Q: The target is a DUF1801 domain-containing protein from Rhodobacterales: MRTLIKSVAQADPTIGSVREERAWGQPSFRTPHKGIGTAVRLGRSKSGIPHLYVHCQTTLIADFRAKWGDDFAYDGNRGLAVTDPNDPRIADFIHSVLSYRLR

The starting nanobody, numbered sequentially, is: QVQLQESGGGLVQAGGSLRLSCAASGSTFSIYAMGWYRQAPGKEREFVAGIIDYDMIIYADSVKGRFTISRDNDTVYLQMNSLKPEDTAVYYCAADLRDNLDGSDEYLYWGQGTQVTVSS

The two are predicted to dock like this:
């Protein structure tokens, strides 16, 4: 997952890079410049399923759910379950996070 | 602008219990997340427990099953049971405001800390 997040940022020159840090004991990735994107945290559900977590006040989960519906599982407006990290729609979601403020 | 005040620290024998409290004041925004970090002498500050958006609870592996975090509005609590000498540290309350979409540690508010000492 870390490698995918970094590659998504590098593939778009308007994003360029990510800063990896810790947030509440979890790996967190954000754009160094606040005006570009927002943060995504790597975590697991209580049942151990990997998730991408975003701030619940963003539209990121709602917009993704509007596109793909029940093809994915969600945790409210904050979490996207990742059962196949090779699904290109996961990379598209990460791009939406890292470009959130450009829209 | 946000002030965090911890209380409840002290000296306790191994196997004992303490309950930490932290009250937040002065915020113009609702508090999105609250939690606890700790720093032992000569070590880096480490995460202990957090509550995000009132219902996502996260524990460090070293305290899971022994510590319980809870939150009531702008006050967060840490019930610490089965305390070990390794739990000796300054415990810091931390908070994140609802307007901070990035969730970066750079933007957390911190208390001044409360000492917890566990004797063998």
């Amino acid at each position: 997952m870390r490698t995918l997040i970094k590659s998504v940022a590098q593939a778009d020159p308007t994003i360029g890079s990510v800063r990896e840090e810790r947030a509440w004991g979890q790996p967190s990735f954000r754009t160094p410049h606040k005006g570009i994107g927002t943060a995504v945290r790597l975590g697991r559900s209580k049942s151990g399923i990997p998730h991408l977590y975003v701030h619940c006040q963003t539209t990121l989960i709602a917009d993704f759910r509007a596109k793909w519906g029940d093809d994915f599982a969600y945790d409210g407006n904050r979490g996207l379950a990742v059962t196949d990290p090779n699904d290109p729609r996961i990379a598209d979601f990460i791009h939406s996070v890292l470009s959130y403020r450009l829209r | 602008q946000v002030q965090l005040q911890e209380s409840g620290g002290g000296l306790v024998q191994a196997g004992g219990s303490l309950r930490l409290s932290c009250a937040a004041s002065g915020s113009t925004f609702s508090i999105y997340a609250m939690g606890w970090y700790r720093q032992a002498p000569g070590k880096e500050r480490e995460f202990v427990a957090g509550i995000i958006d009132y219902d996502m609870i996260i524990y460090a592996d070293s305290v899971k099953g022994r510590f319980t975090i809870s939150r009531d509005n702008d006050t967060v609590y840490l019930q610490m049971n089965s305390l070990k000498p390794e739990d000796t540290a300054v415990y810091y309350c931390a908070a994140d405001l609802r307007d901070n979409l990035d969730g970066s540690d750079e933007y957390l508010y911190w208390g001044q800390g409360t000492q917890v000492t566990v004797s063998s």

A: All structures and binding effects here are predictions, not measurements, and may be mistaken.

Q: What happens when the binder's Met56 goes to Tyr in CDR2 and Asp96 to Gln in CDR3?

A: Predicted affinity increases, and this becomes the baseline. Tyr56 keeps methionine's packing against target Tyr53 and Arg78, adding hydrogen bonds to target Gln26 and the Arg44 backbone. Asp96 only grazes target Trp24, whereas the longer, neutral Gln96 packs against it and hydrogen-bonds to it. Together these gains seem to outweigh a lost hydrogen bond to target Thr38 and a lost salt bridge to target Arg30.

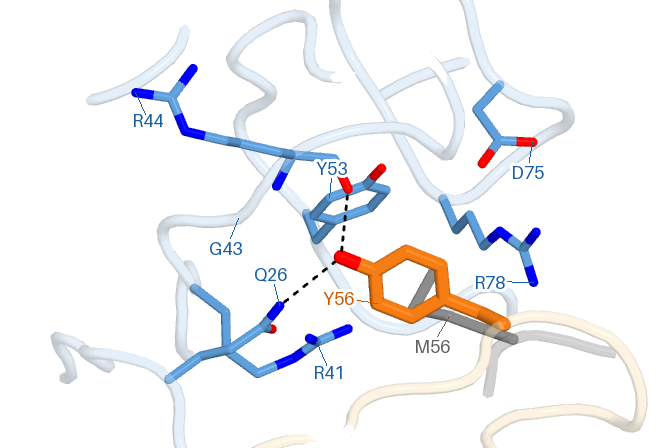
Met56 to Tyr, with the old side chain gray, the new one orange, and target residues including Gln26, Arg44 and Tyr53 blue. Each close-up shows one of several predicted models, with close polar atoms joined by dashes; some don't hold up in repeat predictions, and the text doesn't count them.

Q: What about Gly50 to Pro and Ile58 to Leu, both in CDR2?

A: Predicted binding is greatly reduced. Pro50 presses on target Trp24, which glycine hardly reaches, and Leu58 retains the contact with target Gln26. Binder Asp102 gains contact with target Ala39 but loses its salt bridge to target Arg101. Proline's rigid ring may distort the site.

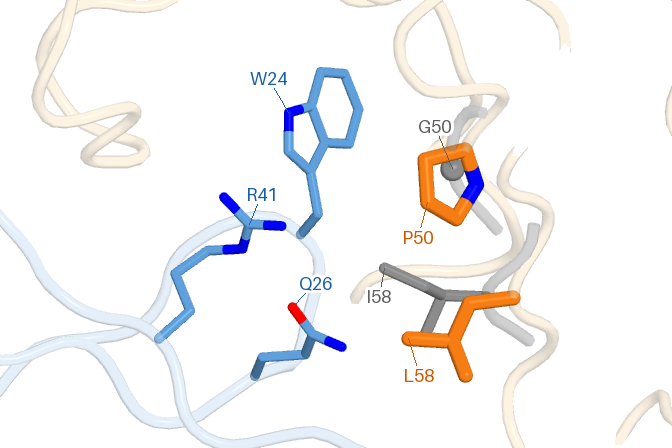
Ile58 to Leu and Gly50 to Pro, with target Trp24, Gln26 and Arg41.

Q: And Gly35 to Ser in CDR1, with Gly103 to Asp and Asp105 to Asn in CDR3?

A: The modelled interface deteriorates sharply. The original residues lightly touch the target's Arg22 to Trp24 stretch. The variant cannot be placed reliably, so contacts don't reveal the cause.

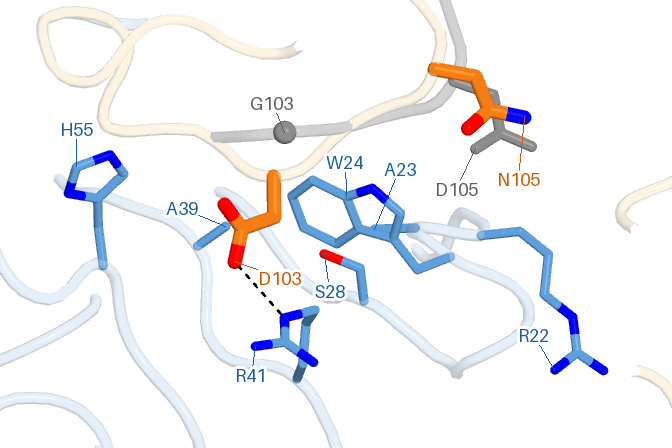
Gly103 to Asp and Asp105 to Asn, near target Arg22, Ala23 and Trp24.

Q: How does a step combining Tyr32 to Asn in CDR1 and Leu101 to Gly in CDR3 fare?

A: Predicted affinity decreases steeply. Both original side chains rest against target His55, and Tyr32 also against Cys56. The smaller replacements give up that packing, and binder Arg98 and Gln96 lose hydrogen bonds. A new salt bridge from binder Asp99 to target Arg101 apparently cannot compensate.

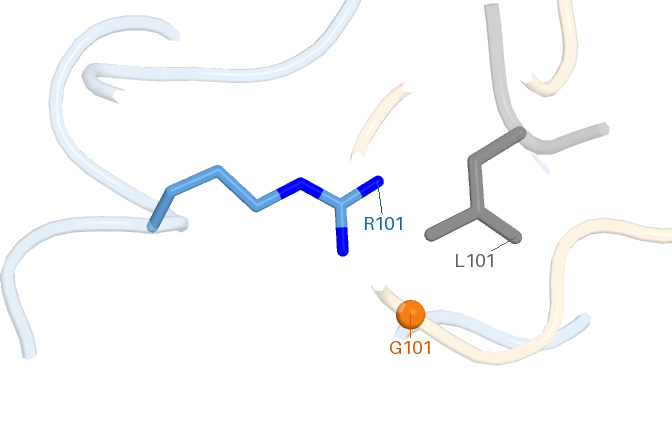
Leu101 to Gly beside target Arg101, with the old binder laid onto the new pose.

Q: Suppose Ala33 goes to Met in CDR1 and Ala94 to Leu in CDR3?

A: That is predicted to impair binding severely, leaving no dependable pose. Both alanines lie against target Trp24, so larger side chains probably take up room its ring needs.

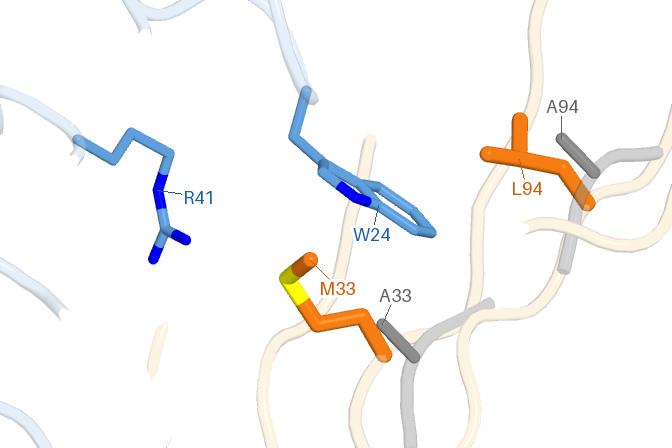
Ala33 to Met and Ala94 to Leu, with target Trp24 and Arg41.

Q: What of Asp53 to Asn in CDR2 and Tyr107 to Phe in CDR3?

A: Predicted binding is much reduced. In the baseline, Asp53 only brushes target Cys56 and Arg78, and Tyr107 skims target Arg30. Neither replacement holds a lasting contact. Removing a charge and a hydroxyl near arginines may matter, but such faint contacts don't explain so large a drop.

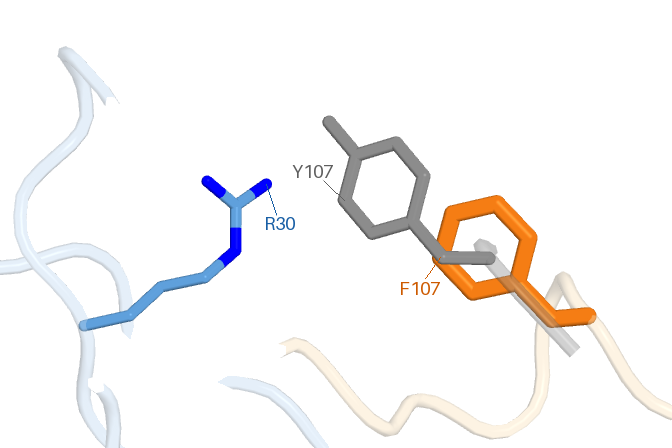
Tyr107 to Phe, beside target Arg30.

Q: And Ile52 to Asp in CDR2 with Ala94 to Tyr in CDR3?

A: This pair is predicted to diminish binding greatly, and no clear pose emerges. Both original residues give target Trp24 a nonpolar surface. Burying a charge there is probably costly, and tyrosine may crowd the ring.

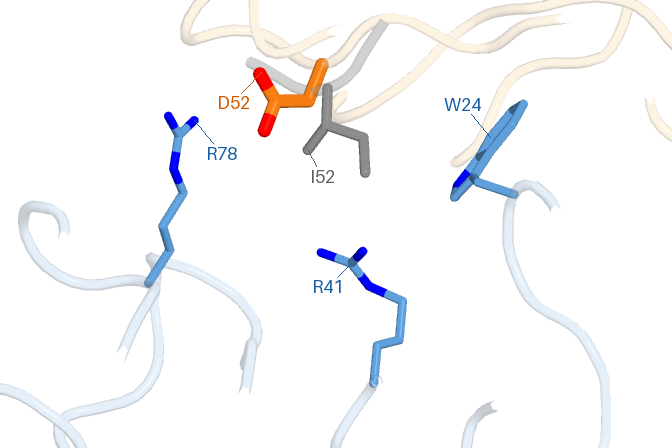
Ile52 to Asp near target Trp24, Arg41 and Arg78, with the variant laid onto the earlier pose.

Q: Within CDR3, what do Asp102 to Leu and Tyr107 to Met do?

A: The modelled interface deteriorates badly, and the binder shifts. Asp102 hydrogen-bonds to target Thr38 and forms a salt bridge with target Arg101; leucine's side chain can do neither, which is a plausible cause. Met107 also loses tyrosine's faint contact with target Arg30.

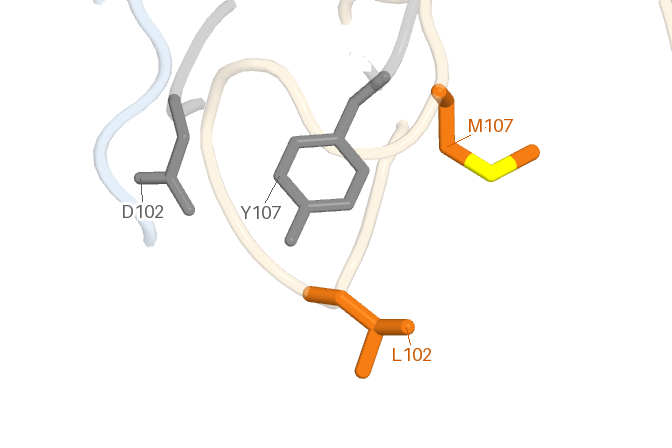
Asp102 to Leu and Tyr107 to Met, with the old binder laid onto the new pose.

Q: How about Ala33 to Asp in CDR1 and Tyr56 to Ile in CDR2?

A: Predicted affinity decreases sharply, with no trustworthy placement. Aspartate brings a charge where alanine meets target Trp24, and isoleucine lacks the hydroxyl for bonding to target Gln26 and Arg44. Either could be responsible.

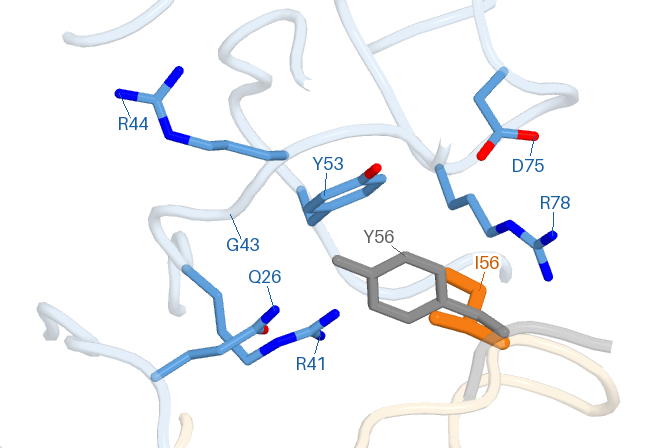
Tyr56 to Ile, with target Gln26, Arg44, Tyr53 and Arg78.

Q: What follows from Asp55 to Tyr in CDR2, plus Leu97 to Phe and Leu108 to Lys in CDR3?

A: They are predicted to impair binding heavily, and the pose is uncertain. Likely costs are losing Asp55's salt bridge to target Arg78 and putting a charge where Leu108 meets target Trp24. Leu97 only grazes target His55, so its part is unclear.

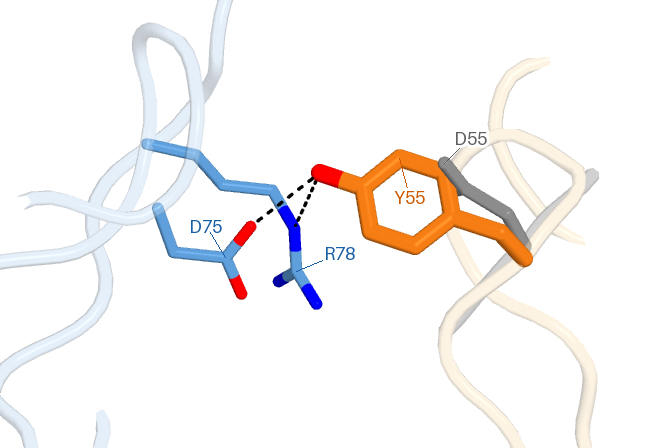
Asp55 to Tyr, near target Asp75 and Arg78.

Q: And Ile58 to Gln in CDR2 with Ala95 to Phe in CDR3?

A: Predicted binding is strongly reduced. In the baseline, Ile58 leans on target Gln26 and Ala95 just reaches target Trp24. Phenylalanine may be too bulky, though without a reliable pose that remains conjecture.

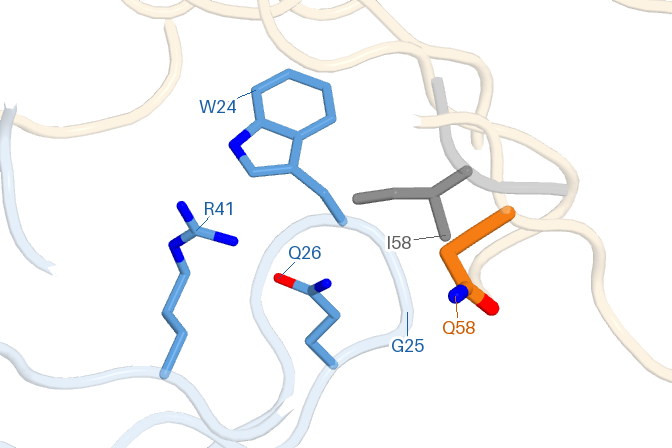
Ile58 to Gln, with target Trp24, Gly25 and Gln26.

Q: What if Ala33 goes to Gln and Ala95 to Tyr?

A: The modelled interface deteriorates greatly, with no settled pose. Both mutations enlarge alanines bordering target Trp24. Crowding would fit every replacement so far at these positions, although none is tested alone.

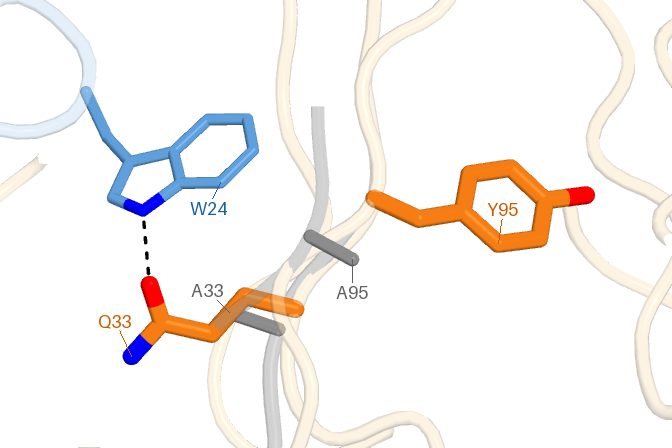
Ala33 to Gln and Ala95 to Tyr, around target Trp24.

Q: How does Gly50 to Pro fare alongside Ala94 to Gly?

A: Predicted affinity decreases drastically, and the binder has no convincing placement. Glycine removes the methyl group that touches target Trp24. However, proline also features in an earlier large drop, so this step cannot show whether shrinking position 94 is itself harmful.

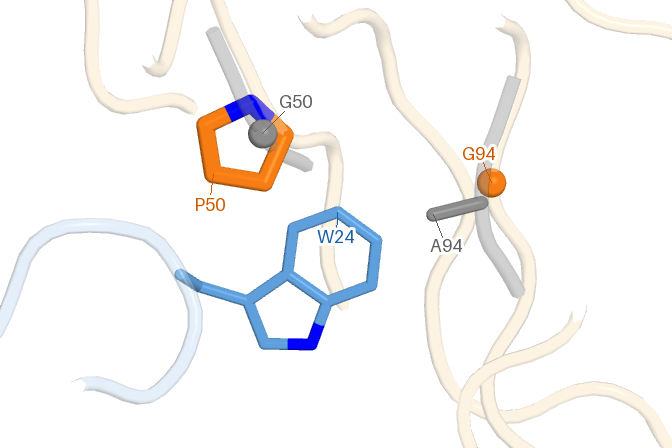
Gly50 to Pro and Ala94 to Gly, around target Trp24.

Q: What about Ile58 to Ser in CDR2 and Leu101 to Asp in CDR3?

A: This is predicted to diminish binding substantially. Packing against target Gln26 and His55 fades, and binder Tyr56 and Asp102 each lose a hydrogen bond. Binder Asp53 gains a salt bridge to target Arg78, and Asn100 a backbone hydrogen bond to target His55, but these seem poor substitutes for the hydrophobic contacts.

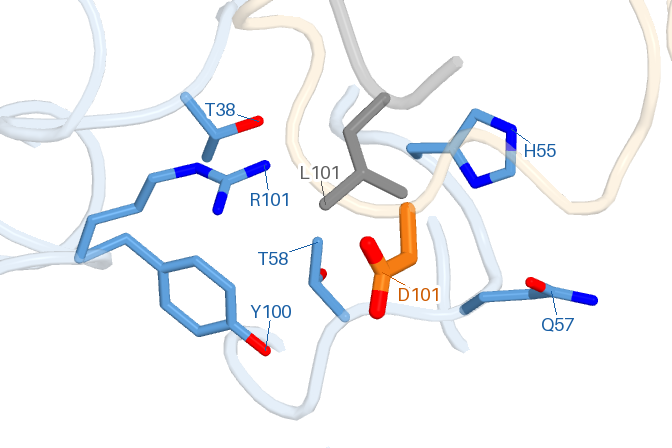
Leu101 to Asp, with target Thr38, His55 and Arg101.

Q: And Tyr32 to Ile, Tyr56 to Phe and Asp102 to Glu, one in each CDR?

A: Predicted binding is reduced. Glu102 preserves the bonds to target Thr38 and Arg101. Phe56 keeps its packing but loses both of tyrosine's hydrogen bonds, Ile32 touches target His55 but no longer Cys56, and binder Arg98 lets go of target His55 and Gln57. Those losses probably explain the decline.

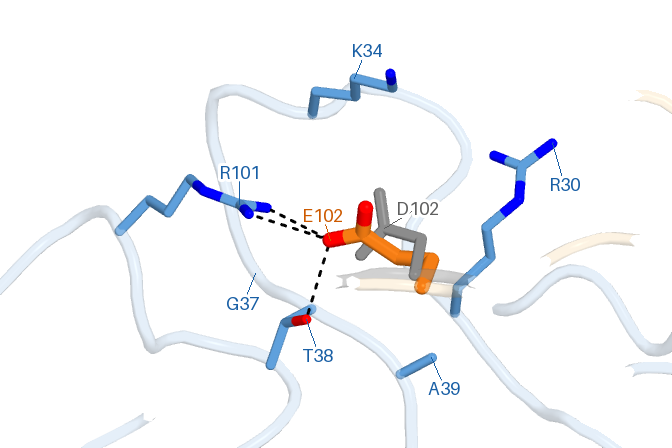
Asp102 to Glu, with target Arg30, Thr38, Ala39 and Arg101.

Q: What do Phe29 to Asp in CDR1, Tyr54 to Glu in CDR2 and Gly103 to Thr in CDR3 do?

A: They are predicted to boost binding, and all three join the baseline. Where Gly103 merely brushes target Ala23, Thr103 lies against target Arg41 and hydrogen-bonds through its backbone to target Ser28. Binder Asp53 engages target Cys56 and Arg78, and Leu101 regains its backbone bond to target Thr38, though Arg98 leaves target Gln57. Positions 29 and 54 make no persistent contact before or after, but their new negative charges may suit this arginine-rich surface, so threonine cannot take sole credit.

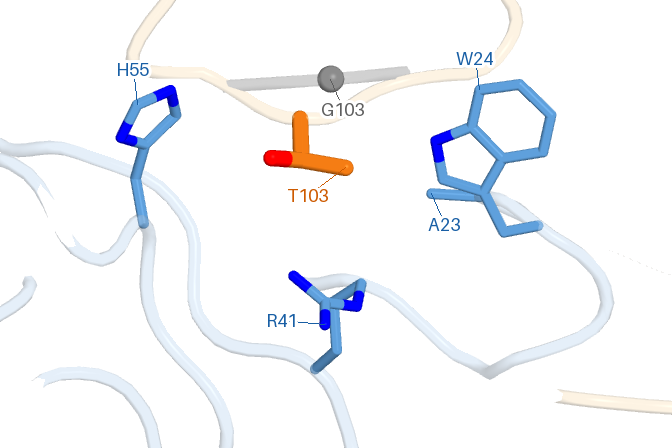
Gly103 to Thr, with target Ala23, Trp24, Arg41 and His55.

Q: From there, how about Asp53 to Glu in CDR2 and Leu101 to Ser in CDR3?

A: Predicted affinity decreases greatly. Glu53 retains aspartate's contacts. Ser101 still touches target His55 and bonds to target Arg101, but the backbone bond to target Thr38 goes. Binder Thr103 and Asp105 also lose packing, suggesting that leucine helps seat the loop.

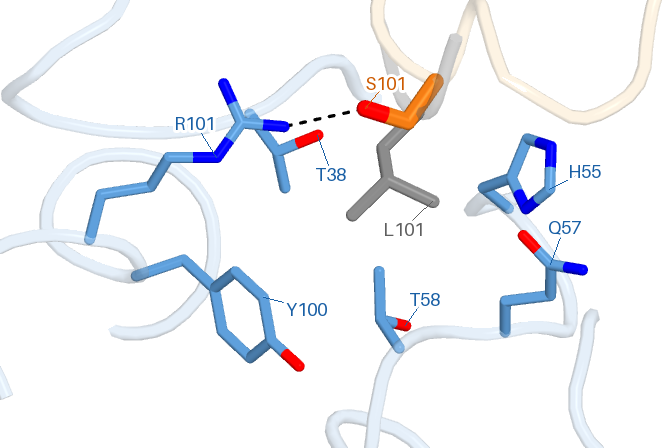
Leu101 to Ser, with target Thr38, His55 and Arg101.

Q: And Arg98 to Leu with Asn100 to Met, both in CDR3?

A: The modelled interface improves, and both mutations are kept. Leu98 maintains the backbone hydrogen bond to target His55 and restores packing against target Gln57, while Met100, like asparagine, only skims His55. Binder Asp53 adds packing and a backbone hydrogen bond with target Arg78. Shedding a positive charge may also help, but the two mutations' effects cannot be separated.

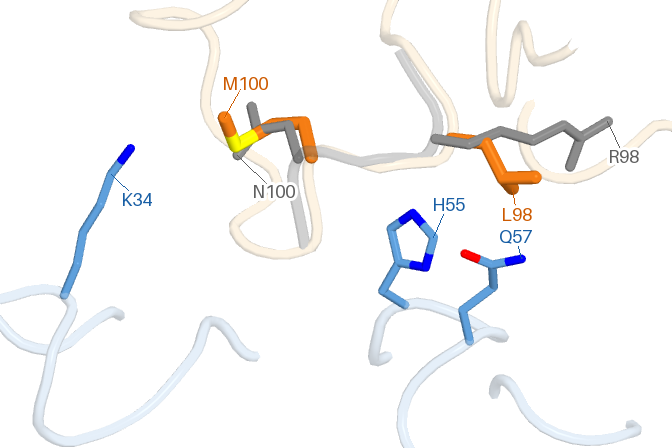
Arg98 to Leu and Asn100 to Met, with target Lys34, His55 and Gln57.

Q: Which design is best overall?

A: That one, with predicted binding greatly improved over the start. It carries Phe29 to Asp, Tyr54 to Glu, Met56 to Tyr, Asp96 to Gln, Arg98 to Leu, Asn100 to Met and Gly103 to Thr: QVQLQESGGGLVQAGGSLRLSCAASGSTDSIYAMGWYRQAPGKEREFVAGIIDEDYIIYADSVKGRFTISRDNDTVYLQMNSLKPEDTAVYYCAAQLLDMLDTSDEYLYWGQGTQVTVSS

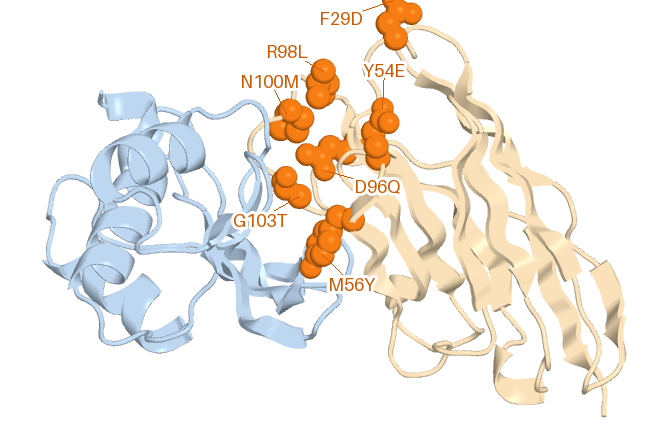
The final complex, with the target pale blue, the binder pale orange and side chains that differ from the start as orange spheres.

Q: What does this target want from a binder?

A: The predictions favor a snug, uncharged pocket for target Trp24, lined by binder Ala33, Ile52, Ala94, Leu108 and framework Tyr37 and Phe47, with Gln96 supplying a hydrogen bond. Around target His55 to Gln57, they favor aromatic or hydrophobic side chains: binder Tyr32, Leu98 and Leu101. Binder Tyr56 and Thr103 combine packing with hydrogen bonds, and Ile58 covers target Gln26.

Acidic residues suit the surrounding arginines: binder Asp53 and Asp55 pair with target Arg78, Asp102 with target Arg101, and Glu106 with target Arg19 and Arg30.

Because mutations come in groups, rules for single positions are inferences. Still, the predictions argue against added bulk or charge in the tryptophan pocket, proline at binder position 50, small or polar residues at 101, and removing the hydroxyl at 56 or the acids facing the target's arginines.